The target is an EthD domain-containing protein from Sphingomonadales.

Target sequence: MLKAMVLLKRRPDLTVAQFREIYETGHAKLGERLLTGRAVRYMRRYLNGIPNPVTGVPEETEYDVATEMWFADRESFESAMAMLGTPEIMAEVAADEETLFDRSRNRFFTLEERESACVAEAAE

Starting nanobody, numbered sequentially along the chain: EVQLVESGGGLVQAGGSLRLFCAASGFTVSDYGMAWLRQAPGKRREWVALIYKSGIIVYADSVKDRFTISRDNAKNTVSLQMNSLKPEDTAIYFCARKPDGRFELWGQGTQVTVSS

Backbone model:
């Protein structure tokens, strides 16, 4: 499983609520169409800020969402990236992103995960 | 039978104003996101104004505070009021529908020419 993540910031003229609504009803549908048959998972992890633990001051979050795409293997990931990099698809995606994101803030990653065995018996 | 027809383009001097209209048939404009795009000679088609189904409005930075998109549900039209026009605004302007994050279904366009 190869997991990719992109950190995204909303346009300054959108509220968080407007951003989340537009993403789920519009841009997410575009992503579903392009990634159907290519990705194993496609999800938006919306970020709810907590106050800075060092300063105690509430701050505007650097990012509003971590969008994840999961692929069966590296071949599937590279094939999807090649498809998204074609001029027509790249232009279509870019045009939609400009209506929703501050695209200068986009940050892309692949993830390497290390998991610890943790046993918690308390229900929360 | 679903169709968009743009009108209201023309020749105008810099600093002037124009109002563009987009008439929709075969669907209801309030059920979709609706947008204005433009294409200058030798350039890609770029969006300039968008009104989402919910009524949220966004503008491209290059036209913000000069252009106003509006929707008239009774007439099933979308319009673009363009003020303080610049020669850089010279382009063919297209109306489009945006159902699922993509721009689709545009008409033949209307030419706007801004002279100095």
């Amino acid at each position: 499983m190869l997991k990719a993540m992109v950190l995204l910031k909303r346009r300054p003229d959108l509220t968080v609520a407007q951003f989340r609504e537009i993403y789920e009803t519009g841009h997410a549908k575009l992503g579903e169409r392009l990634l159907t048959g290519r990705a194993v998972r496609y999800m938006r992890r919306y970020l709810n800020g907590i106050p800075n633990p060092v300063t105690g001051v509430p701050e505007e979050t650097e990012y509003d969402v971590a969008t994840e795409m999961w692929f069966a293997d590296r071949e599937s990931f590279e094939s999807a990236m090649a498809m998204l990099g074609t001029p027509e698809i790249m232009a279509e995606v870019a045009a939609d992103e400009e209506t929703l994101f501050d695209r200068s803030r986009n940050r892309f990653f692949t993830l390497e995960e290390r998991e610890s065995a943790c046993v918690a018996e308390a229900a929360e | 039978e679903v169709q968009l027809v743009e009108s209201g383009g023309g020749l105008v001097q810099a600093g002037g104003s124009l109002r563009l209209f987009c008439a929709a048939s075969g669907f209801t404009v309030s059920d979709y996101g609706m947008a204005w795009l433009r294409q200058a000679p030798g350039k890609r088609r770029e969006w300039v104004a968008l009104i989402y189904k919910s009524g949220i409005i966004v503008y491209a930075d290059s036209v913000k505070d000069r252009f106003t998109i509006s929707r008239d549900n009774a007439k099933n039209t979308v319009s673009l009021q363009m003020n303080s026009l610049k020669p850089e605004d010279t382009a063919i302007y297209f109306c489009a529908r945006k159902p699922d994050g993509r721009f689709e279904l545009w008409g033949q366009g209307t030419q706007v020419t801004v002279s100095s």

All structures and effects on binding described here are computed, not measured.

The first variant changes two residues in the binder's CDR2, Leu50 to Tyr and Tyr52 to Phe. Leu50 packs against the target's Thr99, while Tyr52 rests on the target's Ile22 and hydrogen-bonds to both the side chain and backbone of Thr99. Binding-wise, the variant is predicted to be impaired, and it has no reliable pose. Tyrosine may crowd Thr99, and phenylalanine cannot make those hydrogen bonds, but the two effects cannot be separated. The starting design remains the parent sequence.

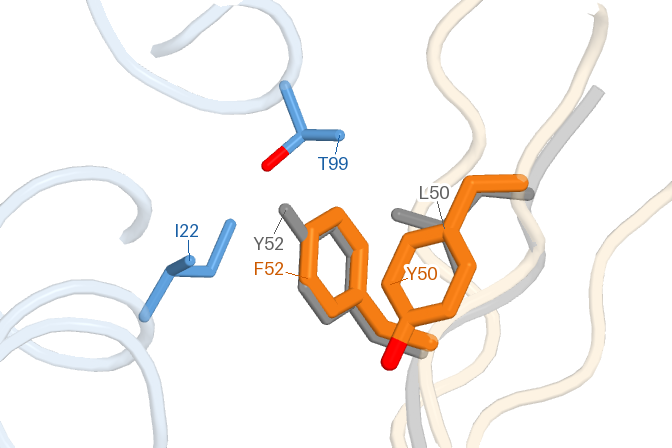
Leu50 to Tyr and Tyr52 to Phe near the target's Ile22 and Thr99, with old side chains gray, new ones orange and target residues blue. Here and below, any dashes link polar atoms that lie close in one sampled model; only those that persist from model to model count as bonds in the text.

Next is Asp100 to Gly in CDR3, where the aspartate lies against the target's Lys29. The result is a looser predicted binder than the parent sequence, with no dependable placement on the target. In this version of the loop, losing the side-chain contact and freeing the backbone may cost more than it returns.

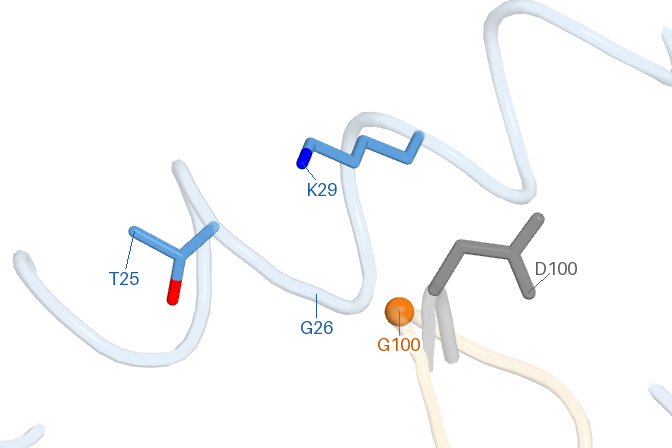
Asp100 to Gly, with the target's Thr25, Gly26 and Lys29.

Lys98 to Gln alters the CDR3 residue that forms a salt bridge with the target's Asp96. Per the model, this impairs recognition, and the pose becomes uncertain. Glutamine probably gives up the charge pairing without offering enough contact in exchange.

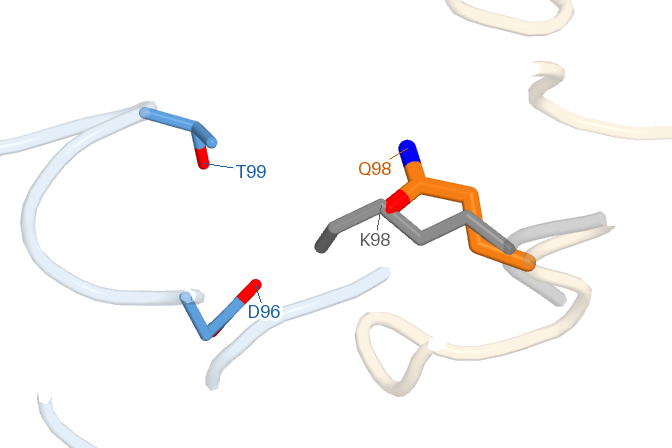
Lys98 to Gln, laid onto the parent sequence's pose, with the target's Asp96 and Thr99.

Arg102 to Asp reverses the charge of a CDR3 residue that packs against the target's Glu92 and sits near the target's like-charged Arg33. Predicted affinity is diminished, and no convincing complex emerges. An aspartate might suit Arg33, but it is short and could be repelled by Glu92, so removing one unfavorable pairing may simply create another.

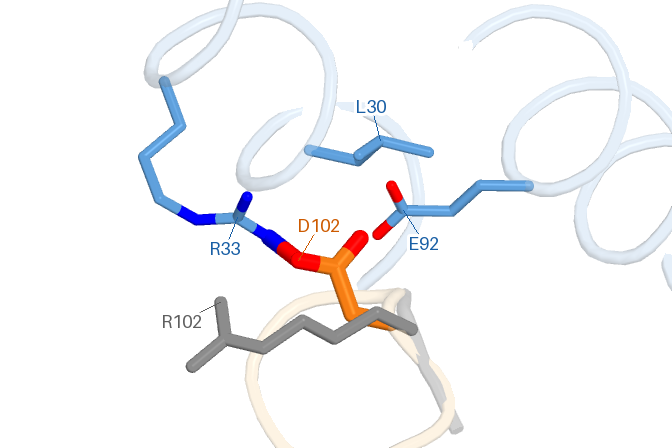
Arg102 to Asp, with the target's Leu30, Arg33 and Glu92.

Tyr52 to His is paired with Pro99 to Asn. The tyrosine contacts the target's Ile22 and Thr99, whereas the CDR3 proline has no consistent partner. In binding terms, this variant is predicted to be improved, and it becomes the parent sequence. His52 keeps the packing on Ile22 but drops the hydrogen bonds, which are evidently dispensable here, and Asn99 makes no lasting contact. Nearby, the binder's Lys98 gains a hydrogen bond to the target's Thr99, and its Asp100 a salt bridge to the target's Lys29. Replacing the proline may let CDR3 settle better, though neither substitution can be credited alone.

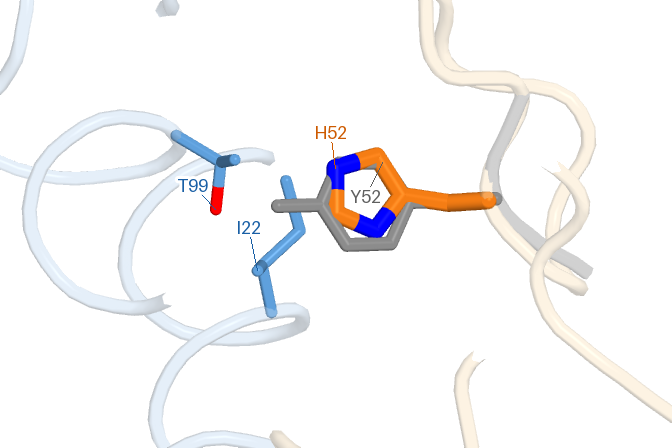
Tyr52 to His, with the target's Ile22 and Thr99.

Ile56 to Leu comes with Gly101 to Ala. Ile56, in CDR2, packs against the target's helical Gln18 and Ile22, and Gly101, in CDR3, just grazes the target's Gly26, Leu30 and Asp96. This is a far looser predicted binder than the parent sequence, without a trustworthy pose. Both changes look conservative, but leucine branches differently, and even a methyl group may be too much where a glycine approaches a helix. Either could be responsible.

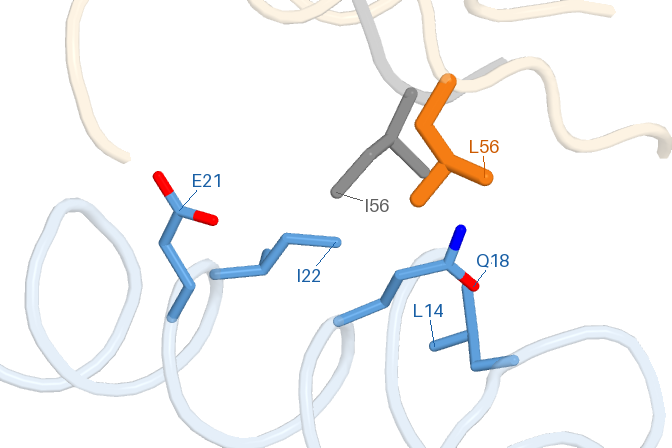
Ile56 to Leu, with the target's Leu14, Gln18, Glu21 and Ile22.

The next variant combines Ser54 to Ala with Asp100 to His. Ser54, in CDR2, only brushes the target's Glu21. Asp100 packs and forms a salt bridge with the target's Lys29, and shares a backbone hydrogen bond with the target's Leu30. The model expects poorer recognition. Ala54 remains marginal, and His100 keeps only the packing on Lys29. Losing both polar links at position 100 is a plausible cause, although the alanine may contribute.

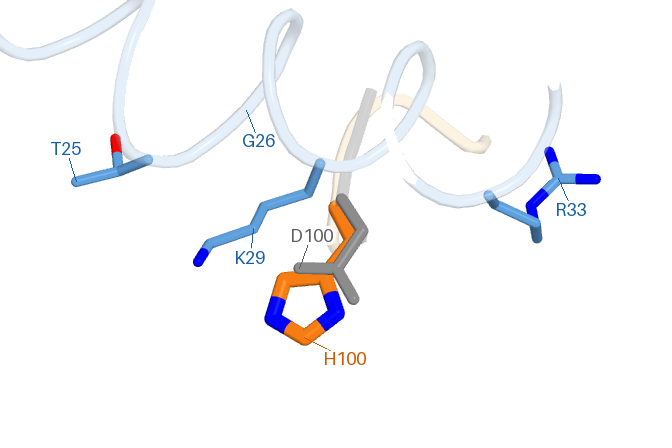
Asp100 to His, with the target's Thr25, Gly26, Lys29 and Arg33.

Asp100 to Glu and Gly101 to Ser alter adjacent CDR3 residues, the first linked to the target's Lys29 and Leu30, the second skimming the helical surface. Computed affinity falls far below that of the parent sequence. Glu100 still packs on Lys29 but has neither the salt bridge nor the backbone bond. Ser101 now presses on Leu30, and the binder's Lys98 loses its hydrogen bond to the target's Thr99. The added bulk seems to displace the loop, even though its charge is preserved.

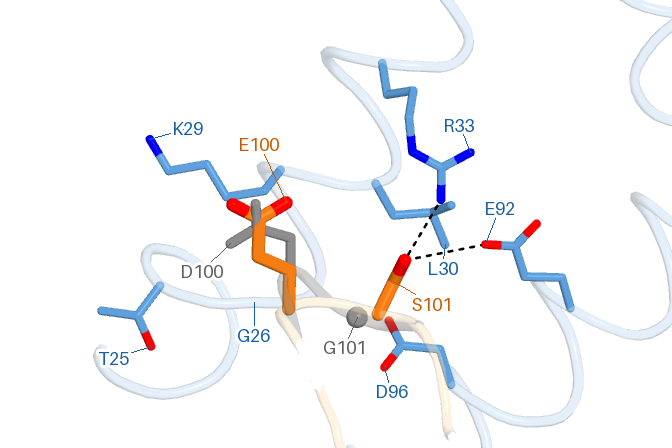
Asp100 to Glu and Gly101 to Ser, with the target's Thr25, Gly26, Lys29, Leu30, Arg33, Glu92 and Asp96.

Ser54 to Leu and Gly101 to Glu enlarge two residues in only light contact with the target, the serine at Glu21 and the glycine at Gly26, Leu30 and Asp96. Modelled binding is severely impaired, and the pose is unresolved. A glutamate would bring both bulk and negative charge close to Asp96, while leucine offers Glu21 no polar partner. Their separate costs are unknown.

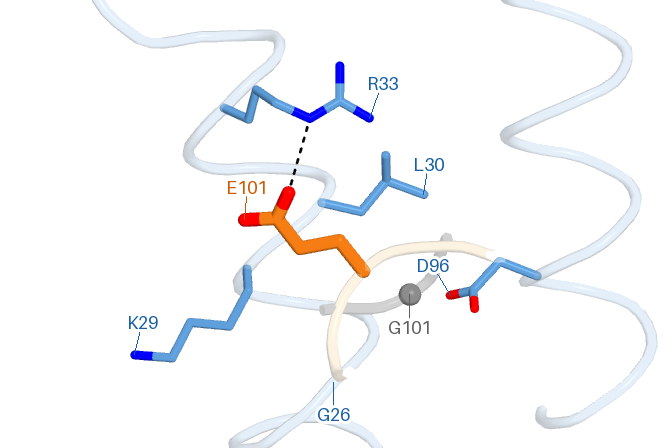
Gly101 to Glu, with the target's Gly26, Lys29, Leu30, Arg33 and Asp96.

Ser54 to Asp changes the binder residue beside the target's Glu21 on its own. It gives a looser predicted binder than the parent sequence. The new carboxylate lies close to that of Glu21, so repulsion is the likely explanation. Even a marginal contact can constrain which charge a position accepts.

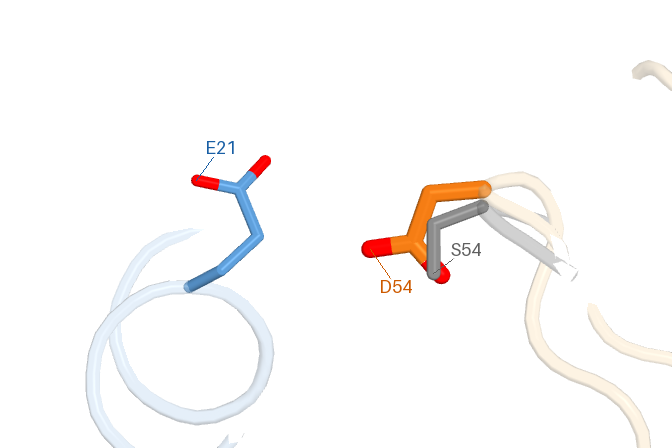
Ser54 to Asp, with the target's Glu21.

Tyr59 to Met, in CDR2, accompanies Lys98 to Tyr. Tyr59 hydrogen-bonds through its backbone to the target's Arg11, in a loop, and Lys98 engages the target's Asp96 and Thr99. According to the model, the pair enhances recognition, and both are carried into the parent sequence. Met59 preserves the backbone bond, and Tyr98 both packs on Asp96 and hydrogen-bonds to it. The binder's Val58 now packs against Arg11, its Arg102 shifts from the target's Glu92 to Arg33, and its Asp100 loses the salt bridge to the target's Lys29. An aromatic ring with a hydroxyl may serve better than a charge at position 98, but the methionine could share the credit.

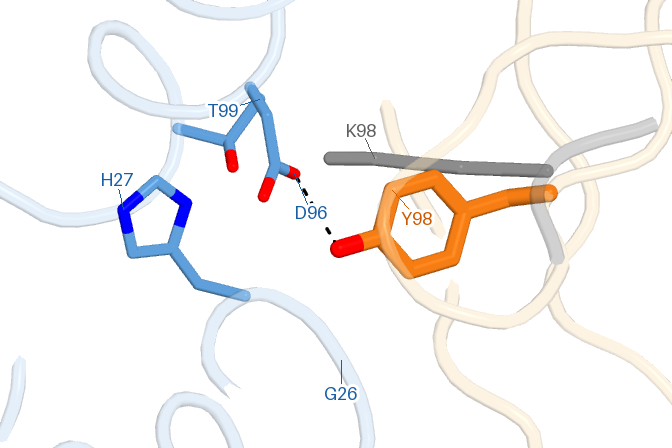
Lys98 to Tyr, with the target's Gly26, His27, Asp96 and Thr99.

Asp100 to Gly now returns on this altered background, where the aspartate packs on the target's Lys29 and makes a backbone hydrogen bond to the target's Leu30. Predicted affinity improves, and the glycine joins the parent sequence. Gly100 retains the Leu30 bond and adds one from its backbone to the target's Arg33. The binder's Tyr98 gains packing on the target's Gly26, while its Arg102 stops packing against Arg33. With the neighboring residues changed, glycine probably lets the loop fit closer to the helix. The same substitution fared worse in the starting design, so its value depends on context.

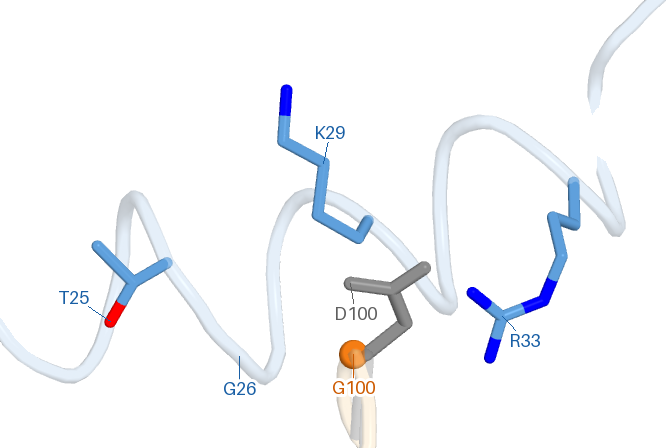
Asp100 to Gly, with the target's Thr25, Gly26, Lys29 and Arg33.

Gly100 to Lys puts a long side chain on the residue whose backbone binds the target's Leu30 and Arg33. As for binding, this variant is predicted to be impaired. Lys100 keeps the Leu30 bond and packs on the target's Lys29, and the binder's Phe103 picks up the target's Thr99, but the Arg33 bond disappears. That loss, together with a positive charge between two basic target residues, probably outweighs the extra packing.

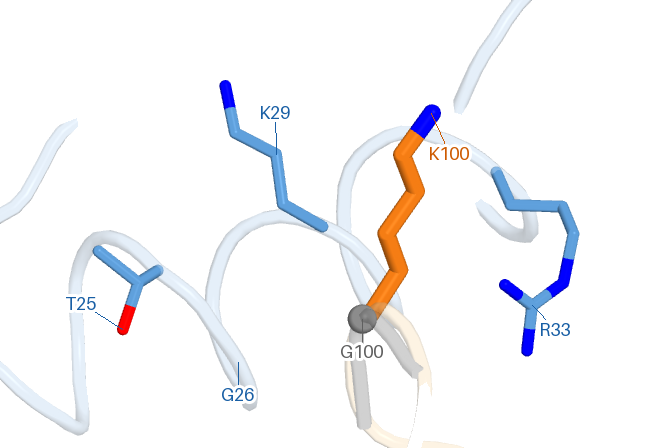
Gly100 to Lys, with the target's Thr25, Gly26, Lys29 and Arg33.

Leu50 to Trp is combined with Gly100 to Ser. The leucine sits against the target's Thr99, and the glycine makes its backbone bonds to the target's Leu30 and Arg33. The variant is expected to bind far more loosely than the parent sequence and cannot be placed reliably. As with the earlier tyrosine, a large ring may not fit at position 50, though serine could also disturb the CDR3 backbone.

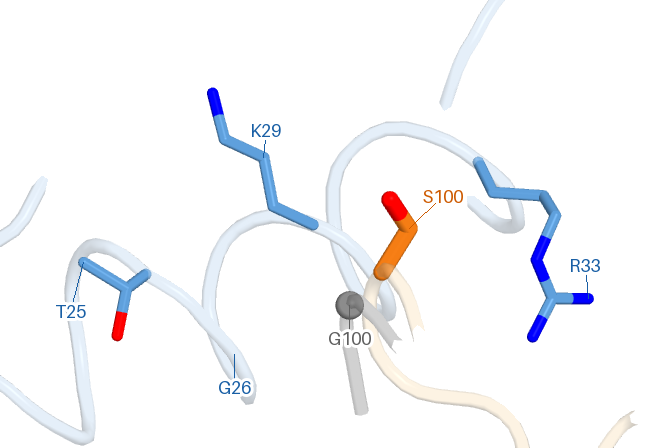
Gly100 to Ser, with the target's Thr25, Gly26, Lys29 and Arg33.

Ile56 to Thr is tried with Tyr98 to Trp. Ile56 by now covers the target's Gln18, Glu21 and Ile22, while Tyr98 packs on the target's Gly26 and Asp96 and hydrogen-bonds to the latter. Per the model, recognition is greatly impaired, leaving no clear pose. Threonine keeps the branching but offers less hydrophobic surface, and tryptophan is wider than tyrosine and lacks its hydroxyl. Either could undo the fit.

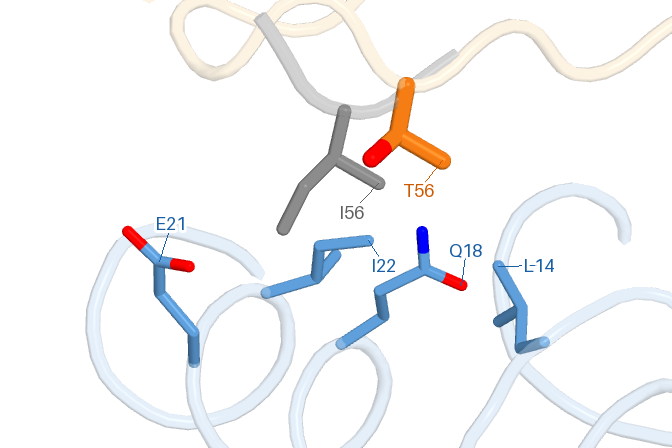
Ile56 to Thr, with the target's Leu14, Gln18, Glu21 and Ile22.

Ser54 to Lys and Tyr98 to Glu each replace a hydrogen-bonding residue, since the serine now bonds to the target's Glu21 and the tyrosine to the target's Asp96. Computed affinity is sharply diminished, and the binder has no settled position. Lysine could in principle pair with Glu21, but glutamate removes the ring and sets an acid against Asp96. That seems the likelier problem, although the lysine is not tested alone.

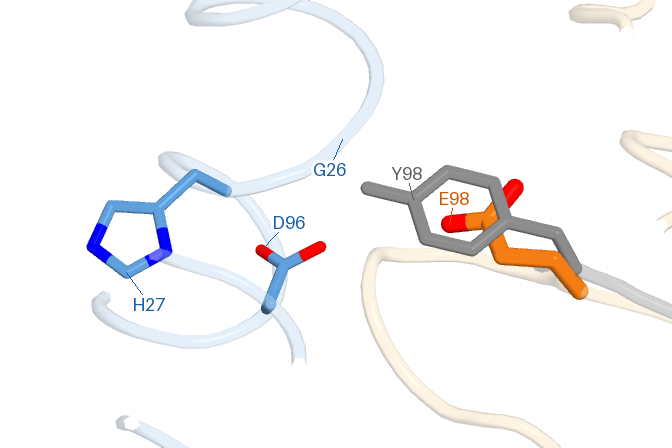
Tyr98 to Glu, laid onto the parent sequence's pose, with the target's Gly26, His27 and Asp96.

Ile56 to Asn comes with Arg102 to Trp. The isoleucine packs on the target's Gln18, Glu21 and Ile22, and the arginine lies near the target's Arg33. Predicted binding is much impaired, with no credible pose. Asparagine probably sacrifices the hydrophobic contact, and any relief of repulsion by tryptophan is either insufficient or offset by its bulk.

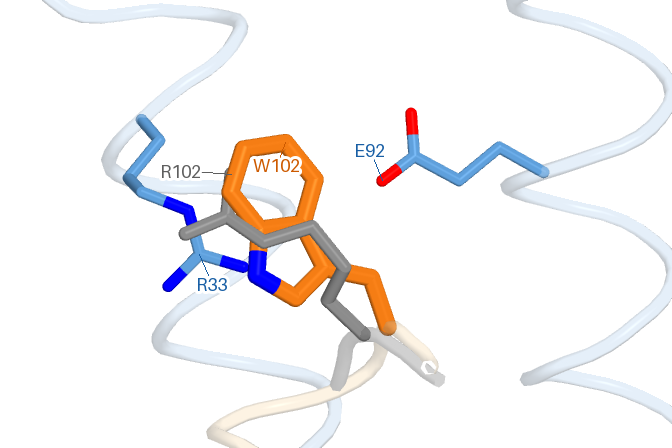
Arg102 to Trp, laid onto the parent sequence's pose, with the target's Arg33 and Glu92.

Gly101 to Pro changes a binder residue that now shares a backbone hydrogen bond with the target's Gly26. This yields a far looser predicted binder than the parent sequence, and the pose is again uncertain. Proline has no amide hydrogen, restricts the backbone and adds bulk, all of which probably hinder such a close approach. Alanine, serine and glutamate here also appeared in much poorer variants, but this one isolates the position.

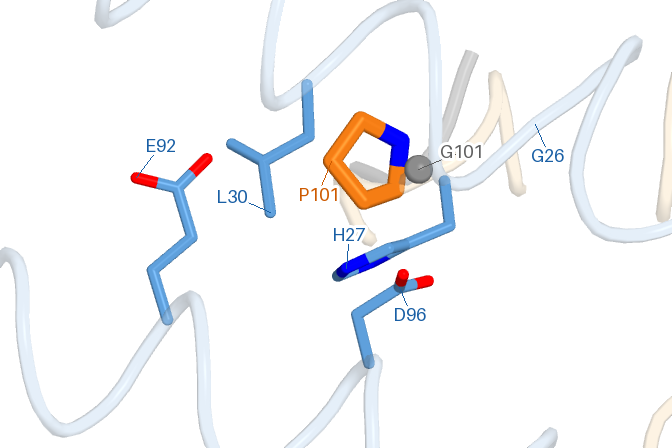
Gly101 to Pro, with the target's Gly26, His27, Leu30, Glu92 and Asp96.

The best design overall carries Tyr52 to His, Tyr59 to Met, Lys98 to Tyr, Pro99 to Asn and Asp100 to Gly. It is predicted to bind far better than the starting nanobody, and its interface is modelled with confidence.

Final sequence: EVQLVESGGGLVQAGGSLRLFCAASGFTVSDYGMAWLRQAPGKRREWVALIHKSGIIVMADSVKDRFTISRDNAKNTVSLQMNSLKPEDTAIYFCARYNGGRFELWGQGTQVTVSS

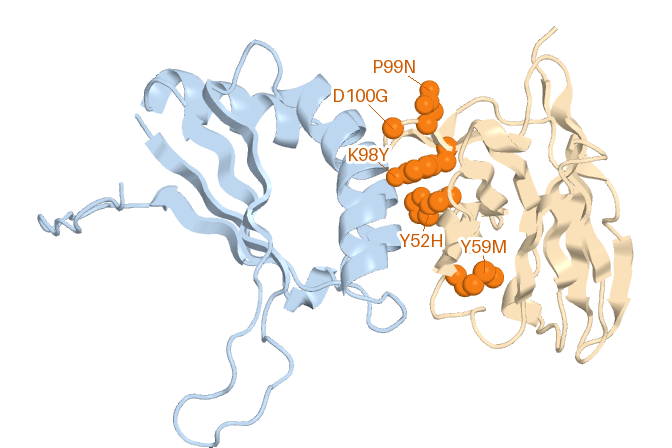
The final complex, with the target pale blue, the binder pale orange and side chains that differ from the start as orange spheres.

Against this target, the predictions favor a CDR3 that lays its backbone along the helix. Glycines at binder positions 100 and 101 bond to the target's Gly26, Leu30 and Arg33, although Gly100 pays off only after the earlier substitutions. Position 98 suits a tyrosine, which packs on the target's Gly26 and Asp96 and hydrogen-bonds to Asp96. The binder's Phe103 covers the target's Ala95, and neither replacement tried for its Arg102 gives a better design, despite the nearby like charge.

In CDR2, the favored residues are a leucine at 50 against the target's Thr99, a histidine at 52 and an isoleucine at 56 against the target's Ile22, and a small neutral serine at 54 for the target's Glu21. The binder's Trp47 and Val58 pack around the target's Arg11 and Thr99, and Arg11 is further held by the backbone of Met59 and a salt bridge from the framework's Asp61.

The predictions argue most directly against proline at binder position 101, lysine at 100, glutamine at 98 and aspartate at 54 or 102. Evidence from paired substitutions also discourages any side chain at 101, large rings at 50, an acid or tryptophan at 98, and reshaping Ile56 or making it polar.